Designing a nanobody against a helical DUF484 family protein: a step-by-step account

The target was a DUF484 family protein from Robiginitomaculum sp., and the sequence used may cover only one domain of it. The site lies almost entirely on helices and poses a mixed chemical problem. Down its middle runs a greasy strip of Leu34, Ile35, Met38, Ile48, Val52, Leu53, Val56, Leu169, Phe172 and Val176. Around that strip sit the basic residues Arg31, Arg39, Arg175 and Arg179, two histidines (His42 and His49), and a small polar patch of Asn41, Ser44 and Thr45. A binder has to cover the grease, which prefers to be shielded from water, without leaving the charged and polar groups poorly matched.

The binder was a nanobody, which reaches its target mainly through three loops, CDR1, CDR2 and CDR3. Residues are counted sequentially along each chain, not by an antibody numbering scheme. Everything here was computed, not measured: structures came from a prediction model, and each variant was ranked by how favorable the model judged its interface to be. Each step edited the best design so far, called the template.

Target sequence: MSEEHSAAIINLDSAARLRLEGKVRRLAMERDALIQTMRTNHASTAQIHGAVLALVDARDLGMLDQRLAGHVRQSLGADVLRVLVEGLQSPDHTRAIQGAPKGLVLRVMDGHNERLGPCQAYGPDVFGTEAEALRSEMLIRINVRGREGLFALGSRDRLTYRPDHGTDLAAFLARVVERLVAAWAPA
Starting nanobody: QVQLQESGGGSVQAGGSLTLSCAASGYTSFIIGMGWFRQAPGKENEGVAAINFFNGITTYADSVKGRFTISRDNAKDTVYLRMNSLKPEDTAIYYCASYSFDLDELGFLVYWGQGTQVTVSS

The starting nanobody had no reliably placed pose, so its own contacts could not be read.

Step 1 was Tyr99Glu, in CDR3. The variant ranked higher than the starting design, a plain predicted gain, and became the template. What Tyr99 did beforehand is unknown. In the variant, Glu99 lay against the target's His49 and hydrogen-bonded to it. An acidic side chain probably suits this spot because it can pair with a polar, potentially positive histidine.

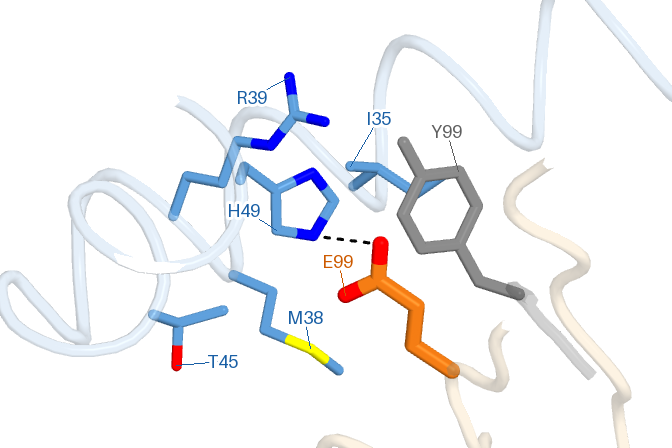
Close-up of Tyr99Glu with target residues Ile35, Met38, Arg39, Thr45 and His49; the old side chain is gray, the new one orange and the target's residues blue. In every panel, a dashed line is a polar contact in that particular model; a bond that most other predictions lack is treated as absent in the text.

Step 2 was Ser29Asp, in CDR1. Predicted binding was far weaker, and the template kept Ser29. That serine had made no lasting contact with the target, and the variant gave no trustworthy pose to compare. The contacts therefore do not explain the loss.

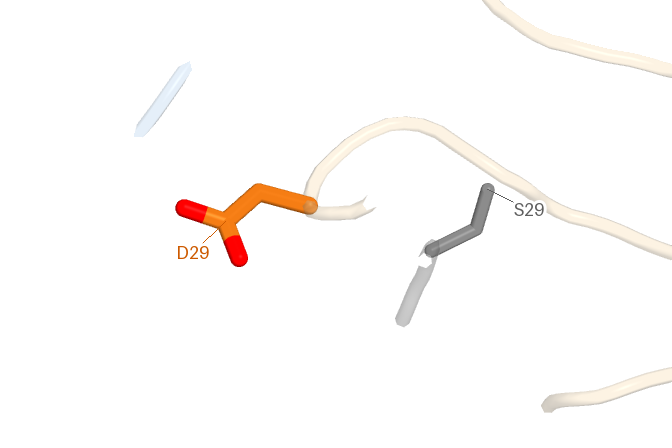
Close-up of Ser29Asp, with no target residue close enough to be drawn.

Step 3 was Phe54Tyr/Phe101Ala/Phe108Asp, one edit in CDR2 and two in CDR3. The variant was far inferior by the score, and all three phenylalanines stayed. In the template, Phe54 sat against the target's Ile48, Asp168, Leu169 and Phe172; Phe101 covered Val52, Phe172 and Val176; and Phe108 covered His49, Val52 and Leu53. The variant's pose was too uncertain to read. Losing aromatic bulk and placing a charge near greasy residues probably hurt, but the three edits cannot be told apart.

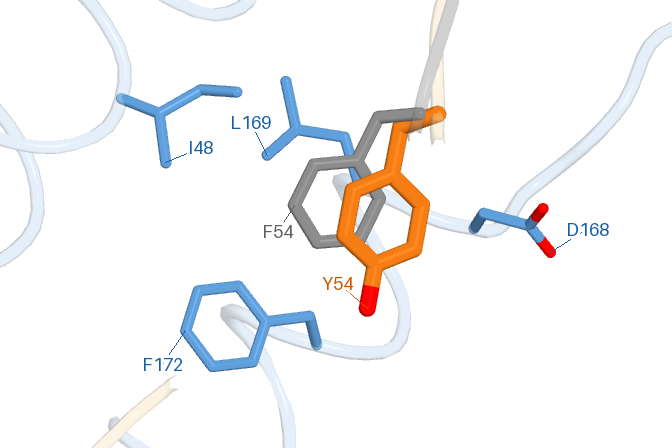
Close-up of Phe54Tyr, with the variant laid onto the earlier design's pose, showing target residues Ile48, Asp168, Leu169 and Phe172.

Step 4 was Thr58Ser, in CDR2. It ranked level with the template, which was left unchanged. Neither side chain held a steady contact with the target. The pose moved somewhat, and the binder's Asn55 picked up a hydrogen bond to Ser44, yet this brought no predicted gain. A swap between two small hydroxyl residues away from the contacts would be expected to matter little.

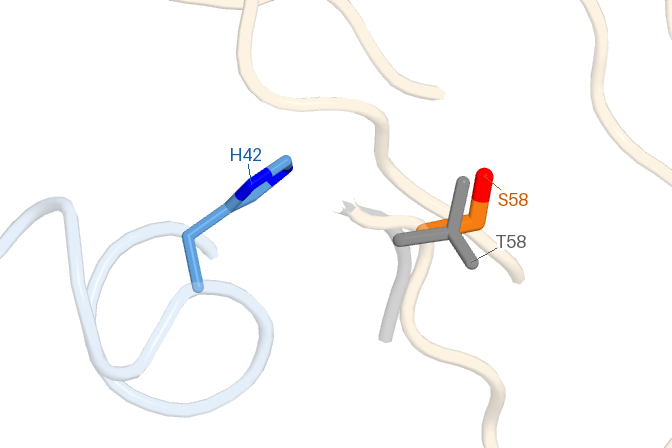
Close-up of Thr58Ser with target residue His42.

Step 5 was Phe30Ile, in CDR1. Predicted binding was essentially unchanged, and Phe30 stayed in the template. Both side chains rested on the target's Phe172 and Arg175, although the pose shifted. Either one offers a hydrophobic surface to Phe172, which may be why the exchange was neutral here.

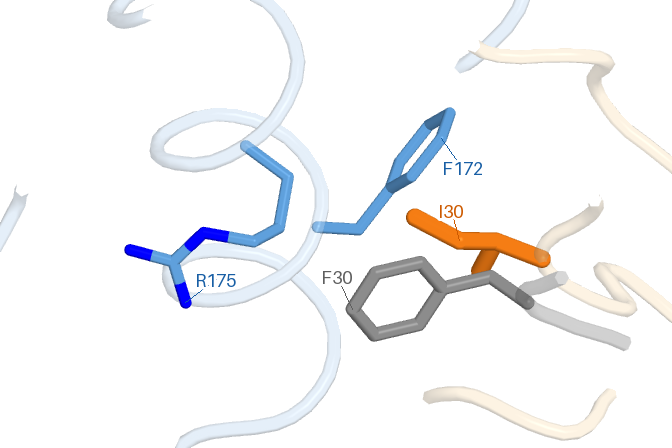
Close-up of Phe30Ile with target residues Phe172 and Arg175.

Step 6 was Ile51Tyr/Phe108Leu, pairing a CDR2 edit with a CDR3 edit. The variant was predicted to bind far more weakly, and neither edit was kept. Ile51 had made only slight contact with His42, whereas Phe108 lay across His49, Val52 and Leu53. With no dependable pose for the variant, the cause stays open: leucine may cover less of that surface than phenylalanine, or the bulkier Tyr51 may have been the problem.

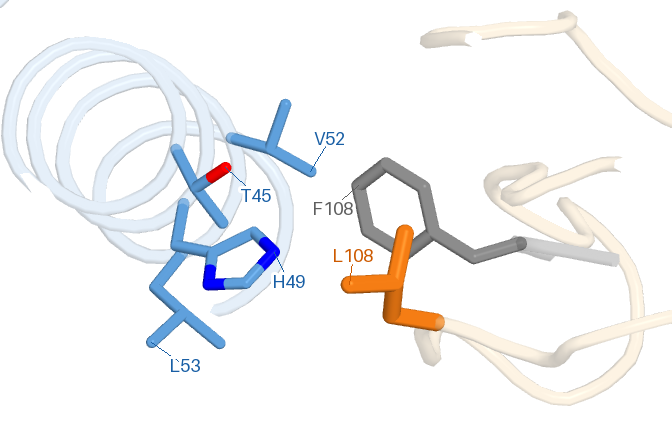
Close-up of Phe108Leu with target residues Thr45, His49, Val52 and Leu53.

Step 7 was Ile57Tyr, in CDR2. It neither gained nor lost by the score, and Ile57 remained. The isoleucine had grazed the target's Ser44; the tyrosine, in a shifted pose, grazed His42 instead. One marginal contact replaced another, which fits the flat result.

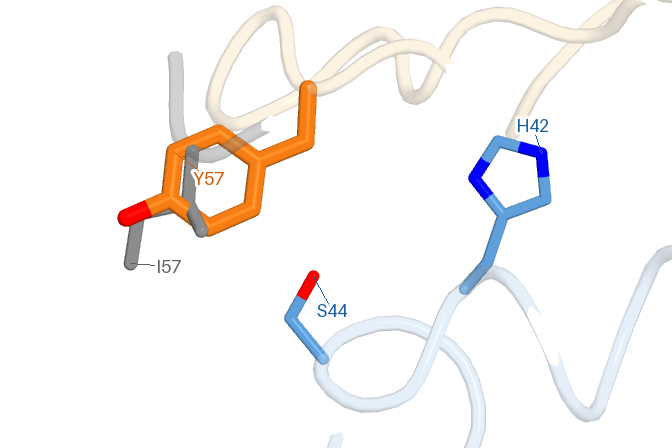
Close-up of Ile57Tyr with target residues His42 and Ser44.

Step 8 was Gly33Phe, in CDR1. The variant ranked far higher, a large predicted gain, and Phe33 entered the template. Glycine, with no side chain to offer, had made no steady contact. Phe33 settled against the target's Ile35, Met38 and Thr45. As the pose shifted, the binder's Phe37 also met Ile35, Ala50 met Met38, and Asn55 hydrogen-bonded to Ser44. The likely reason is that a large aromatic ring covered greasy surface that glycine had left open.

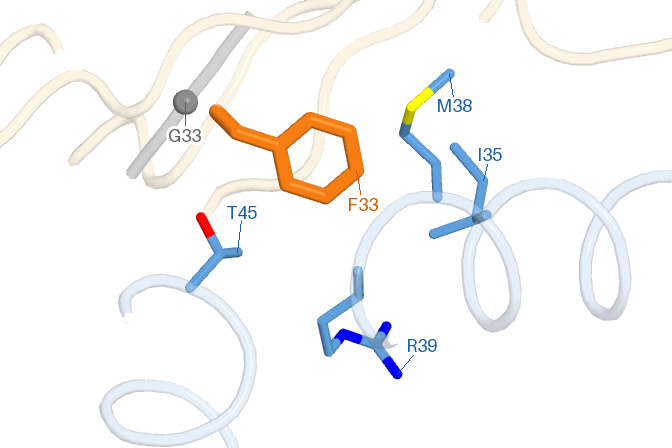
Close-up of Gly33Phe with target residues Ile35, Met38, Arg39 and Thr45.

Step 9 was Ile57Asp/Glu105Arg, one edit in CDR2 and one in CDR3. The pair was superior by the score, a plain gain, and both edits were carried forward. In the template, Ile57 had touched His42 and hydrogen-bonded to it through its backbone. Asp57 kept both contacts and added a hydrogen bond to Ser44, a sensible match between polar groups. Residue 105 had no steady contact before or after. The contacts thus point toward Asp57, but the edits were not tested separately.

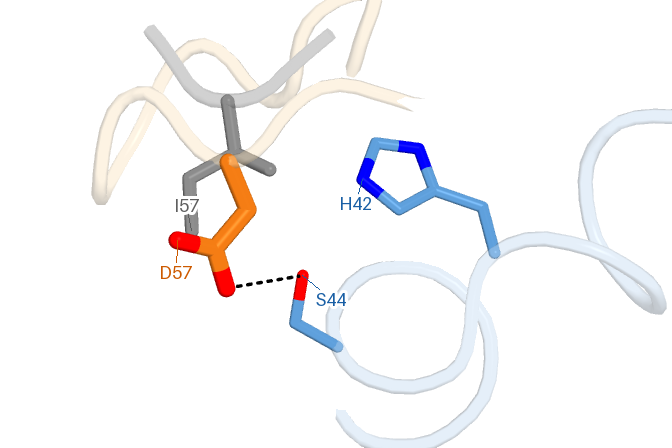
Close-up of Ile57Asp with target residues His42 and Ser44.

Step 10 was Phe33Val/Asn52Ala/Val110Ile, touching all three CDRs. Predicted binding was far weaker, and the template stood. Val33 kept Met38 but lost Ile35 and Thr45. Ala52 lost the hydrogen bonds that Asn52 had made to Ser44 and Thr45, touching His42 instead. Ile110 still lay against Ile35, as Val110 had. Elsewhere, Asp57 lost its side-chain contacts with His42 and Ser44, and Phe101 lost Val56, while Ile32 gained Phe172 and Thr59 gained Asn41 and His42. Less aromatic cover and fewer polar bonds probably outweighed those gains, though no single edit can be blamed.

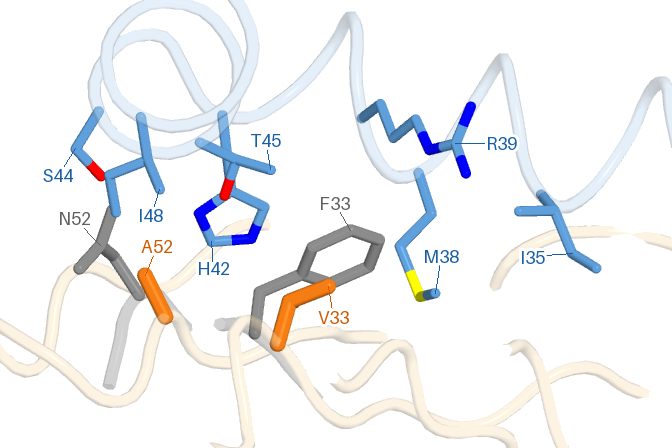
Close-up of Phe33Val and Asn52Ala with target residues Ile35, Met38, Arg39, His42, Ser44, Thr45 and Ile48.

Step 11 was Ser29Asp/Phe30Val/Gly107Ser, two edits in CDR1 and one in CDR3. The combination was predicted to bind more tightly, a plain gain, and all three edits joined the template. The contacts do not account for it: Val30 kept Phe172 but gave up Arg175, residues 29 and 107 had no steady contact before or after, and Asn55 lost its hydrogen bond to Ser44. Asp29, which had accompanied a heavy loss on an earlier template, was evidently tolerated in this setting.

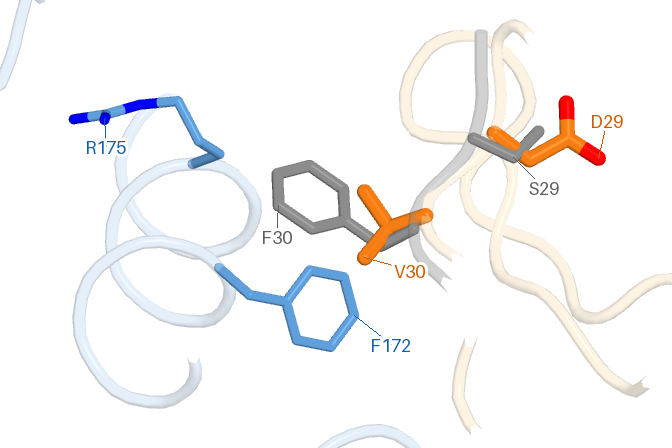
Close-up of Phe30Val and Ser29Asp with target residues Phe172 and Arg175.

Step 12 was Val30Leu/Ala50Leu/Phe108Ser, with one edit in each CDR. The variant ranked far lower, and none of the edits was kept. Val30 had rested on the target's Phe172, Ala50 on Met38, and Phe108 on His49, Val52 and Leu53. No credible pose emerged for the variant. Replacing the large Phe108 with a small polar serine probably uncovered greasy surface, but the two leucines may have contributed.

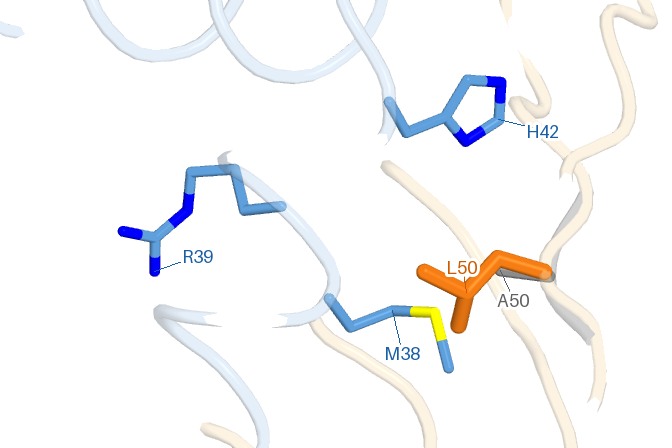
Close-up of Ala50Leu, with the variant laid onto the earlier design's pose, showing target residues Met38, Arg39 and His42.

Step 13 was Ser100Thr, in CDR3. The score showed no meaningful difference, and Ser100 stayed. Neither residue held the target steadily. The binder's Ile32 gained contact with Phe172, but without a predicted benefit. The edit is chemically mild, adding one methyl group away from the contacts.

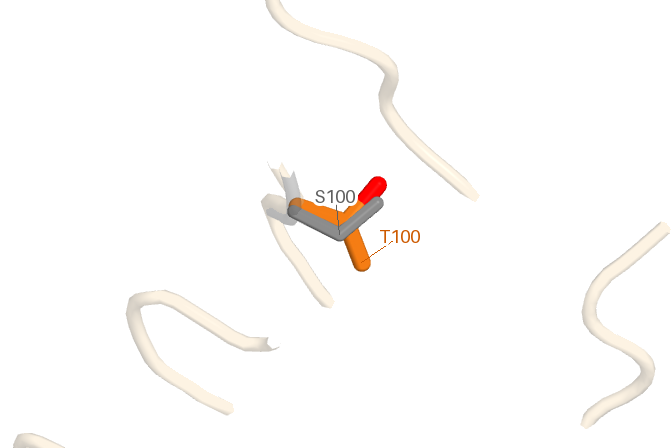
Close-up of Ser100Thr, with no target residue close enough to be drawn.

Step 14 was Asn55Gly, in CDR2. It ranked on a par with the template, which retained Asn55. The asparagine had only brushed the target's Ser44, and glycine lost even that, while the neighboring Asp57 came to rest against Ser44. So little contact was at stake that a neutral result is unsurprising.

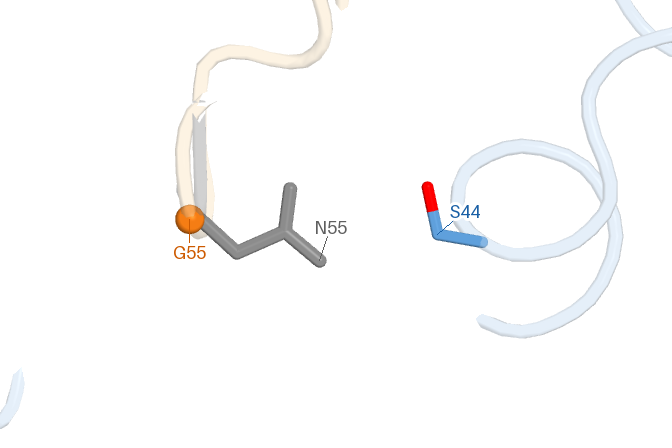
Close-up of Asn55Gly with target residue Ser44.

Step 15 was Asp57His/Leu103Ser, one edit in CDR2 and one in CDR3. This brought a large predicted loss, and both original residues stayed. Asp57 had touched His42 and bonded to Ser44, with its backbone also bonded to His42. Leu103 had covered Val176 and the flanks of Arg175 and Arg179, with a backbone hydrogen bond to Arg179. The variant's pose could not be trusted. Serine offers much less greasy surface than leucine, and histidine lacks aspartate's negative charge; either change could have mattered.

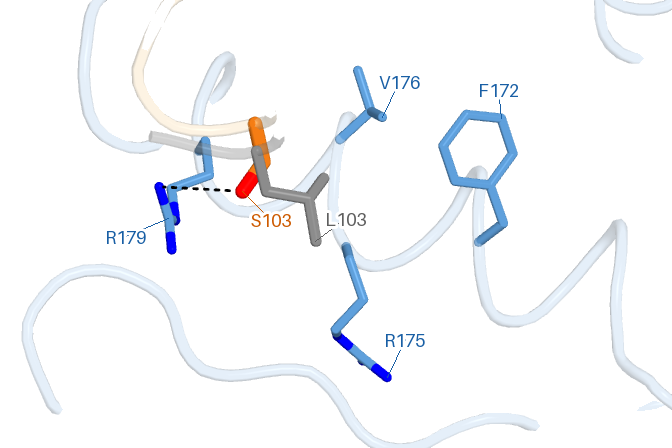
Close-up of Leu103Ser with target residues Phe172, Arg175, Val176 and Arg179.

Step 16 was Leu109Lys, in CDR3. Predicted binding held level, and Leu109 was kept. Neither side chain made a steady contact with the target, which probably explains why even a change from greasy to charged made no difference.

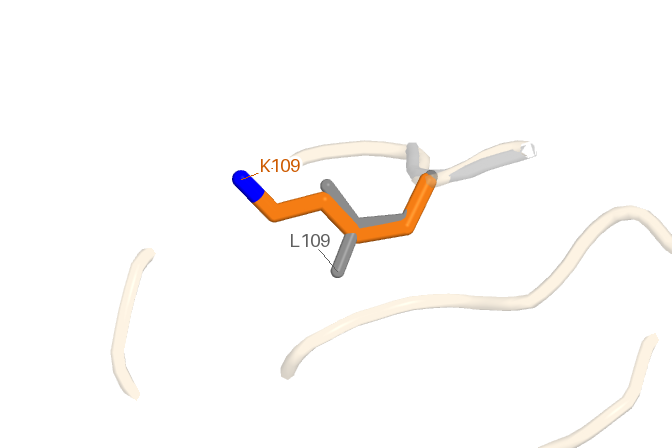
Close-up of Leu109Lys, with no target residue close enough to be drawn.

Step 17 was Val30Phe, in CDR1. The variant was inferior by the score, a plain loss, and Val30 stayed. Phe30 touched both Phe172 and Arg175, where Val30 touched only Phe172. However, Phe33 lost Met38, and Leu103 lost its backbone hydrogen bond to Arg179. The larger ring may have disturbed better contacts nearby. Because this edit stood alone, it indicates that valine was preferred at position 30 in this template.

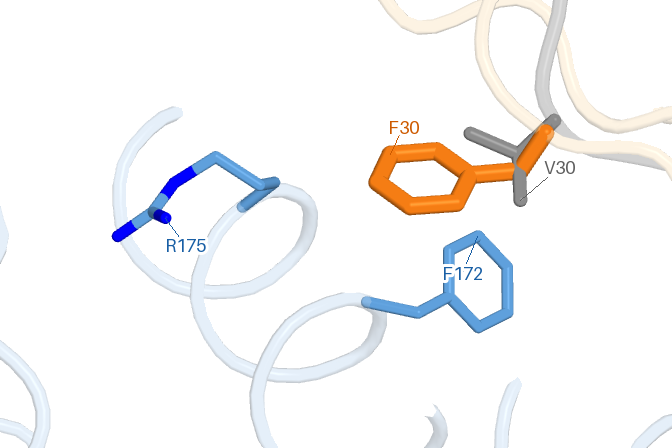
Close-up of Val30Phe with target residues Phe172 and Arg175.

The best design overall was therefore the template from step 11, which carries Ser29Asp, Phe30Val, Gly33Phe, Ile57Asp, Tyr99Glu, Glu105Arg and Gly107Ser. It ranked far higher than the starting nanobody, and its modelled interface was confident.

Best design: QVQLQESGGGSVQAGGSLTLSCAASGYTDVIIFMGWFRQAPGKENEGVAAINFFNGDTTYADSVKGRFTISRDNAKDTVYLRMNSLKPEDTAIYYCASESFDLDRLSFLVYWGQGTQVTVSS

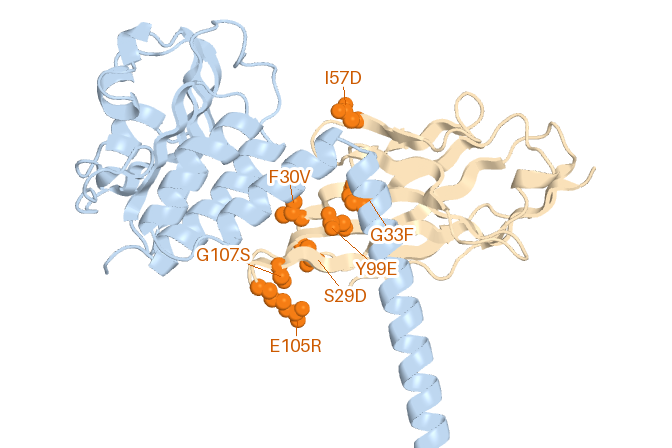
The whole final complex, with the target pale blue, the binder pale orange and the side chains that differ from the start shown as orange spheres.

For this target, the predictions favor a broad greasy core ringed by a few well-matched polar contacts. Position 33 has the clearest lesson: a large aromatic there covers Ile35 and Met38, and phenylalanine far outranked glycine. Phe54, Phe101, Leu103 and Phe108 carry much of the remaining core, spread over Ile48, Val52, Leu53, Leu169, Phe172 and Val176. Every set of edits that altered one of them lost heavily, so bulky hydrophobic side chains look best there, although none of the four was tested alone. Position 30 favors a modest hydrophobic residue: valine outranked phenylalanine in the later template, while isoleucine and phenylalanine were equal in an earlier one.

At the polar rim, position 99 favors an acidic residue. Glu99 outranked tyrosine, and in the final model it bonds to His49 and forms a salt bridge with Arg39. Aspartate at 57 suits His42 and Ser44, and asparagine at 52 suits Ser44 and Thr45, but both were judged only alongside other edits. Positions 55, 58, 100 and 109 tolerated the single changes tried and seem poor places to seek large gains.

What the predictions advise against is trimming the greasy core or putting polar or charged groups into it, particularly at 108, with the caution that those losses came from combined edits. Position 29 also calls for care, since aspartate there accompanied a large loss in one template and a gain in another. An edit's value here depended on the design around it.